Researcher: The target is methylated-DNA--protein-cysteine methyltransferase from Neiella, possibly just one domain of it: MSQLHYHLFATPLGDMIAVTDALQPHSPLVRLEFEDSFRGDLSTASLAANHPVLTETENQVNEYFAATRTNFDLPLAPIGTPFQQSVWQVLRSISYGTSRSYSEQASQIGHPKAVRAVGAANGQNPIAIIIPCHRVIARNGKLTGYAGGLRRKQWLRDFEHC

The starting design is a 94-residue minibinder: SREEWDRLERTLDRTERKLSEVDSLKDAHDLAIDFLSDLQAGYPLSDEVDEKIDEVFDRVVELRESDDPDAMEKIKEAVRELIDDLREYVREQR

Co-folded model of the target and the binder:
Amino acid sequence: MSQLHYHLFATPLGDMIAVTDALQPHSPLVRLEFEDSFRGDLSTASLAANHPVLTETENQVNEYFAATRTNFDLPLAPIGTPFQQSVWQVLRSISYGTSRSYSEQASQIGHPKAVRAVGAANGQNPIAIIIPCHRVIARNGKLTGYAGGLRRKQWLRDFEHC
Amino acid sequence: SREEWDRLERTLDRTERKLSEVDSLKDAHDLAIDFLSDLQAGYPLSDEVDEKIDEVFDRVVELRESDDPDAMEKIKEAVRELIDDLREYVREQR
């Protein structure tokens, strides 16, 4: 039986909420979002600041902001449609400090015409930073769609030297 | 295929029904974006139809970010117009 558990922690870009769907110590991270734009439902969730995956999420995010980590090693299970899942999976292959266009993503998932749908799926990314949708932009360089706001997207891109 | 066109018709009918139940700008926007994404990922649409979908995408995003007090209803109307166009398109494919 899944029961949502969460942990709230501070970052330089604002407080974040990390969510897992079970108490088992290896239960995957299903959501990581900024508190002020959180889209999950915690009404029946339990605070679990000591959960090993949630604690390790905070540790790795702290290391990322300290510029001592560029890759994440956490069990992830973002919830979404098959199309969203394919978009988010391709995001995970984009290296720190590099960029990809939405049209390149669309081609990589086998739907080269679906560029705007890919953009929408990137904006629905439930695991900010770790699934790096801030590394994707329009081919003309415009920032579009980011769940935590375009200012945070630009900050993360500058931070990584995209 | 005939199965794909039947599925599209059911999606159009379901979306139109859901659209009538929506009562907030956020929900209208989210429904529209999900529908438009499903169209582009799931069906063998012509380039002309894909361009129409892109135009509706852009309009929906613009309305969501606007201060227009009628933005919700304008999103609903844009989606309804696209649904009607797609019903005709499906009819032409059969």

Where do they meet?

Modeller: On the target's helical residues F83, R116 and A117 and loop residues H111, K113 and A114. From binder helix 2, S37 rests on A117, Q40 on A114, and A41 on F83, with a backbone hydrogen bond to H111. From binder helix 3, F57 lies against R116 and A117, D47 and D50 form salt bridges with K113, and D54 and D58 do so with R116. The structures and outcomes are all predictions, with no measured affinities behind them.

Researcher: Call the best design so far the parent, and compare each mutant with it. What do D50W and F57L do together?

Modeller: They are predicted to be very damaging. The mutant has no reliable placement on the target. Tryptophan cannot keep D50's salt bridge to the target's K113, and leucine lacks F57's flat ring, but their effects cannot be separated.

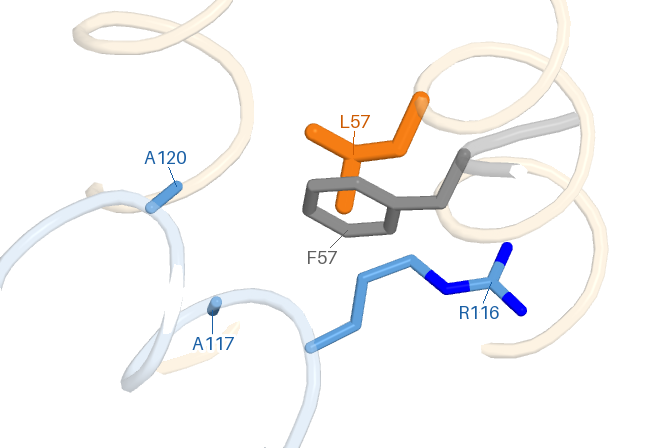
F57L near the target's R116, A117 and A120, with the old side chain gray, the new one orange and target residues blue. The close-ups each come from a single predicted structure, whose polar contacts are dashed; only those that persist from model to model count as bonds in the text.

Researcher: What about F57W alone?

Modeller: That is predicted to be damaging, and the binding mode becomes uncertain. Tryptophan is still aromatic, but its larger ring system may not fit where phenylalanine meets the target's R116 and A117.

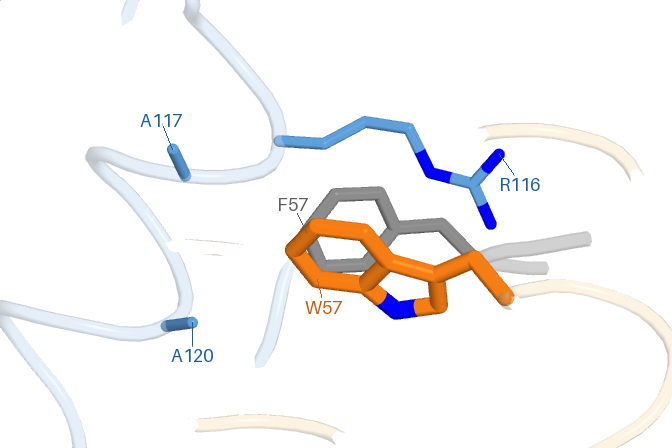
F57W beside target residues R116, A117 and A120.

Researcher: And F57A?

Modeller: The prediction is severely damaging, again without a dependable pose. A methyl group presumably cannot replace the ring that covers the target's A117 and the hydrocarbon stretch of R116.

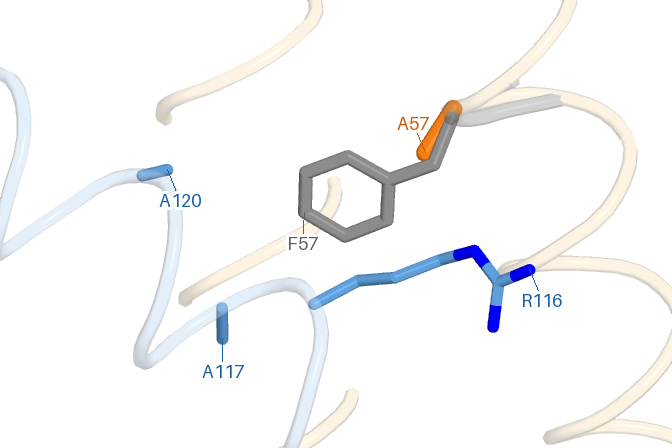
F57A laid onto the earlier design's pose, with the target's R116, A117 and A120.

Researcher: How does A41V fare, on helix 2?

Modeller: It is predicted to be highly advantageous. Alanine touches the target's F83 and hydrogen-bonds to H111 through the backbone, whereas valine packs against both rings. That hydrogen bond and the binder's D50 salt bridge to K113 drop out, but better nonpolar packing probably outweighs them. This mutant becomes the parent.

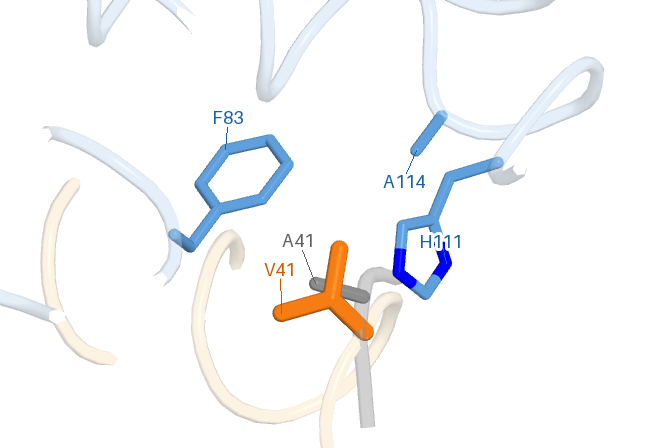
A41V with the target's F83, H111 and A114.

Researcher: What happens with T11L?

Modeller: It is predicted to be tolerated, with essentially no change. Neither side chain at this helix 1 position keeps in contact with the target, so the added hydrophobicity has nothing there to act on. The parent retains T11.

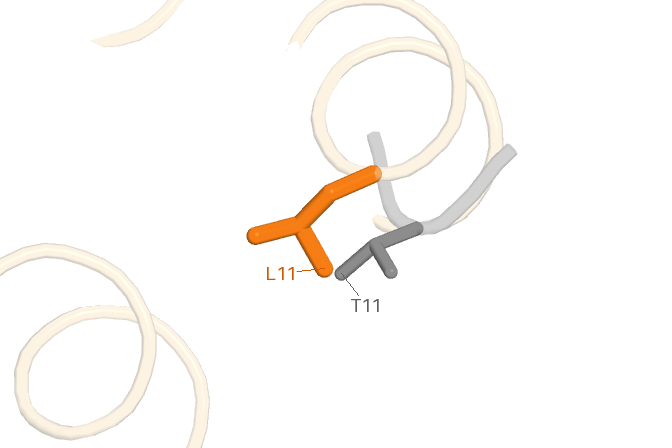
T11L, with no target residue close enough to draw.

Researcher: Suppose S37R comes with D54E.

Modeller: The pair is predicted to be heavily damaging, and no convincing complex emerges. Arginine puts a long, charged chain where serine sits against the target's A117. Glutamate keeps D54's charge but may shift its pairing with the target's R116. Either could be responsible.

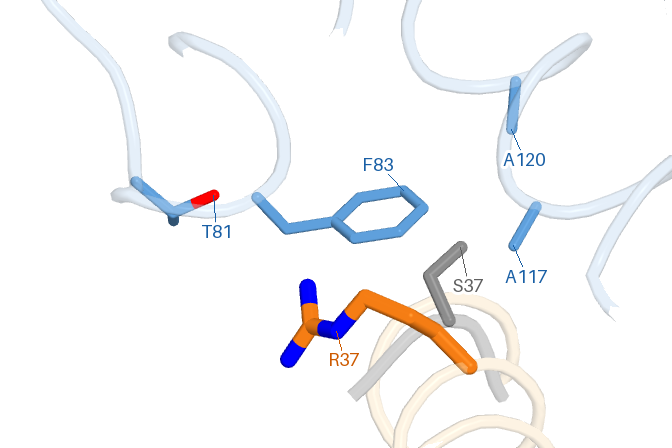
S37R among target residues T81, F83, A117 and A120.

Researcher: And I33E with V41A?

Modeller: Together they are predicted to be very damaging, leaving the pose unresolved. Returning to alanine gives up valine's packing on the target's F83 and H111, already modelled as valuable. I33, also on helix 2, only grazes the target's A120, and a charge there may add to the cost.

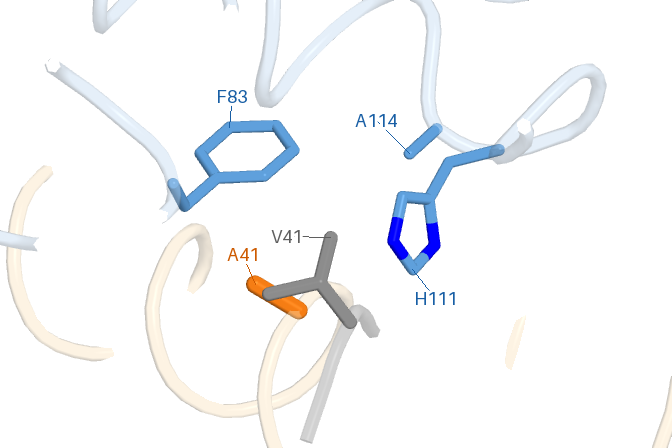
V41A next to the target's F83, H111 and A114.

Researcher: What does F57Y do?

Modeller: It is predicted to be strongly damaging. Tyrosine lies against the target's R116 and A117 just as phenylalanine does, so the contacts don't explain the loss. Perhaps its hydroxyl is crowded, or buried without a partner.

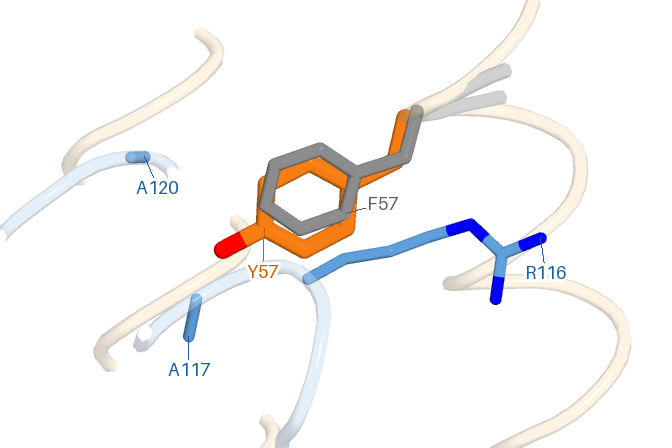
F57Y alongside target residues R116, A117 and A120.

Researcher: How about V41F?

Modeller: This mutation is predicted to be severely damaging, and the binder no longer settles into a clear position. The space valine occupies between the target's F83 and H111 is probably too tight for a ring.

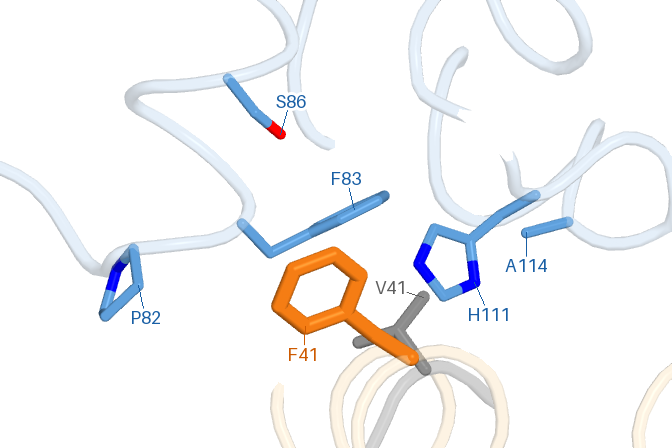
V41F with the target's P82, F83, S86, H111 and A114.

Researcher: What does F57W do now that the parent carries V41?

Modeller: Here it is predicted to be very damaging. Tryptophan does keep phenylalanine's contacts with the target's R116 and A117, but the binder's D58 stops packing against R116. The bulkier ring may disturb how that arginine lies along helix 3.

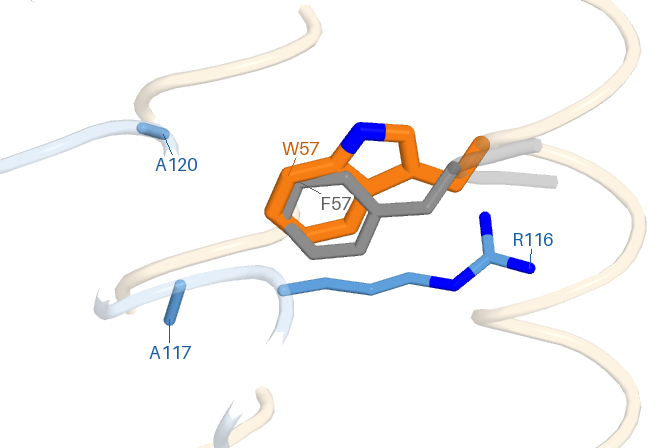
F57W near R116, A117 and A120 of the target.

Researcher: And S37T?

Modeller: The prediction is advantageous. Serine reaches only the target's A117, while threonine also meets F83. Its extra methyl group likely extends the nonpolar patch beside V41, one helical turn away, while the hydroxyl is preserved. T37 joins V41 in the parent.

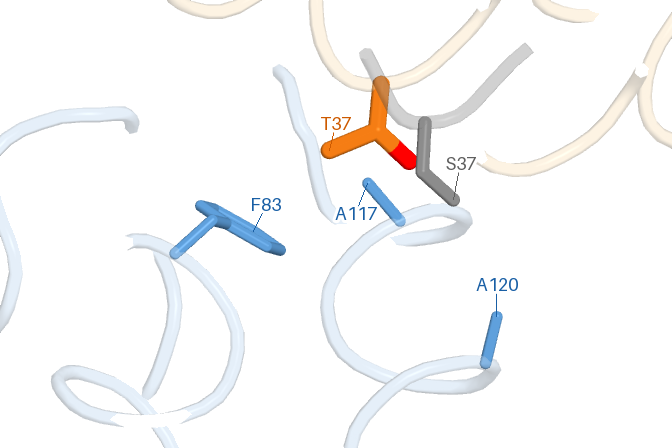
S37T with target residues F83, A117 and A120.

Researcher: What comes of F57D?

Modeller: It is predicted to be highly damaging, with no trustworthy pose. Aspartate could in principle pair with the target's R116, but the binder's D54 and D58 already do that. Losing the ring's cover over R116 and A117 probably matters more than another charge.

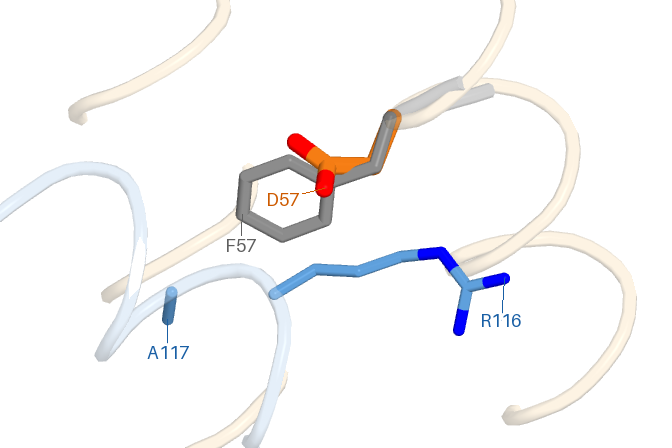
F57D laid onto the earlier design's pose, beside the target's R116 and A117.

Researcher: Take S24D together with V41R.

Modeller: That mutant is predicted to be very damaging to binding, and its placement is uncertain. S24 sits in a binder loop with no lasting target contact. Arginine replacing a compact hydrophobe against the target's F83 and H111 is the likelier cause, though this pair cannot establish it.

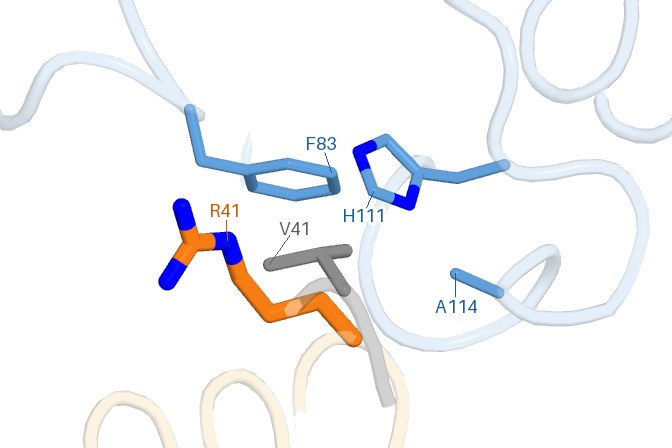
V41R near the target's F83, H111 and A114.

Researcher: What about K18R with T37S?

Modeller: The combination is predicted to be damaging. Position 18, on helix 1, makes no persistent target contact with either side chain. Serine at 37 loses the target's F83 and only brushes A117. That mirrors the gain from S37T alone, so the missing methyl is the probable explanation.

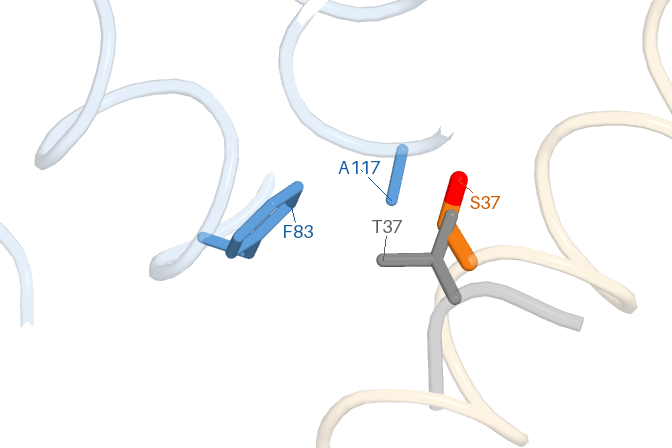
T37S beside target residues F83 and A117.

Researcher: And R2N with V61F?

Modeller: These are predicted to be advantageous together. Position 2, on helix 1, stays free of steady target contact. On helix 3, valine at 61 makes none either, but phenylalanine reaches the target's R116 and A120, a turn beyond F57. That added packing plausibly accounts for the gain, although R2N is not assessed separately. Both pass into the parent.

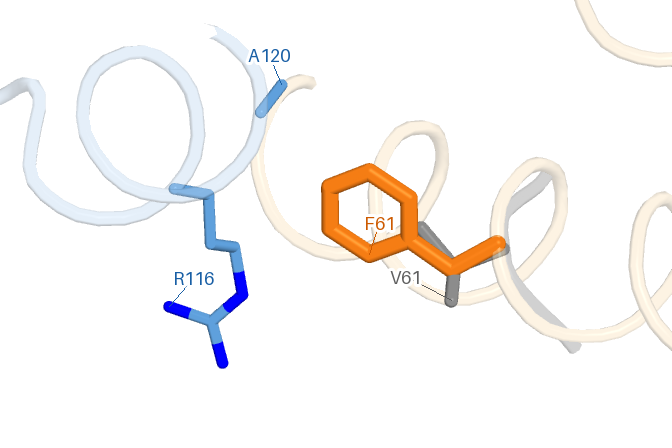
V61F with the target's R116 and A120.

Researcher: How does V49A compare?

Modeller: It is predicted to be tolerated, about level with the parent. Although it lies among helix 3's aspartates, position 49 does not consistently touch the target as valine or alanine. V49 stays.

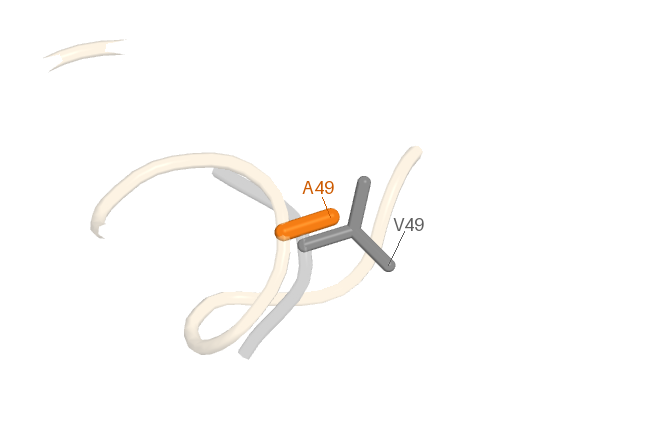
V49A, with no target residue near enough to show.

Researcher: What does F61L do?

Modeller: Leucine is predicted to be damaging. It fails to hold phenylalanine's contacts with the target's R116 and A120, suggesting that this position needs the ring's reach as well as its hydrophobicity. Since N2 is unchanged, this also supports F61 as the source of the earlier gain. The parent keeps F61.

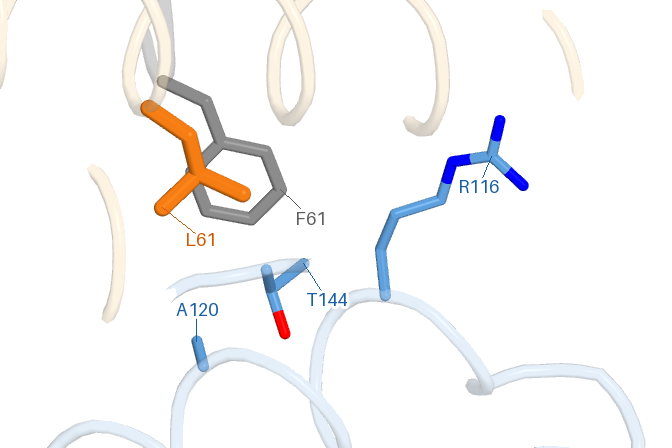
F61L near target residues R116, A120 and T144.

Researcher: Which design is best overall?

Modeller: The one carrying R2N, S37T, A41V and V61F. It is predicted to be far better than the start, with a confidently modelled interface that includes the binder's D50 salt bridge to K113. Its sequence is: SNEEWDRLERTLDRTERKLSEVDSLKDAHDLAIDFLTDLQVGYPLSDEVDEKIDEVFDRVFELRESDDPDAMEKIKEAVRELIDDLREYVREQR

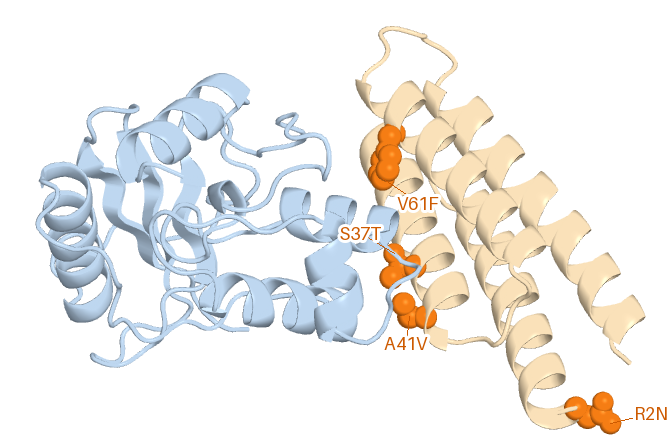
The whole final complex, with the target pale blue, the binder pale orange and side chains that differ from the start as orange spheres.

Researcher: So what does this target want from a binder?

Modeller: The predictions favor compact, branched side chains on binder helix 2: threonine at 37 against the target's F83 and A117, and valine at 41 against F83 and H111. On helix 3 they favor phenylalanine at 57, over R116 and A117, and at 61, over R116 and A120. Around that packing, the binder's D47 and D50 pair with K113, and D54 and D58 with R116, though no mutant isolates the worth of these salt bridges.

They disfavor every replacement tried for F57, even tyrosine, as well as alanine or phenylalanine at 41 and the shorter side chains tried at 37 and 61. Arginine at 37 or 41 is suspect, but appears only alongside other mutations. Changes at 11 and 49, off the interface, make little difference. Above all, the predictions favor side chains sized closely to the target surface they face.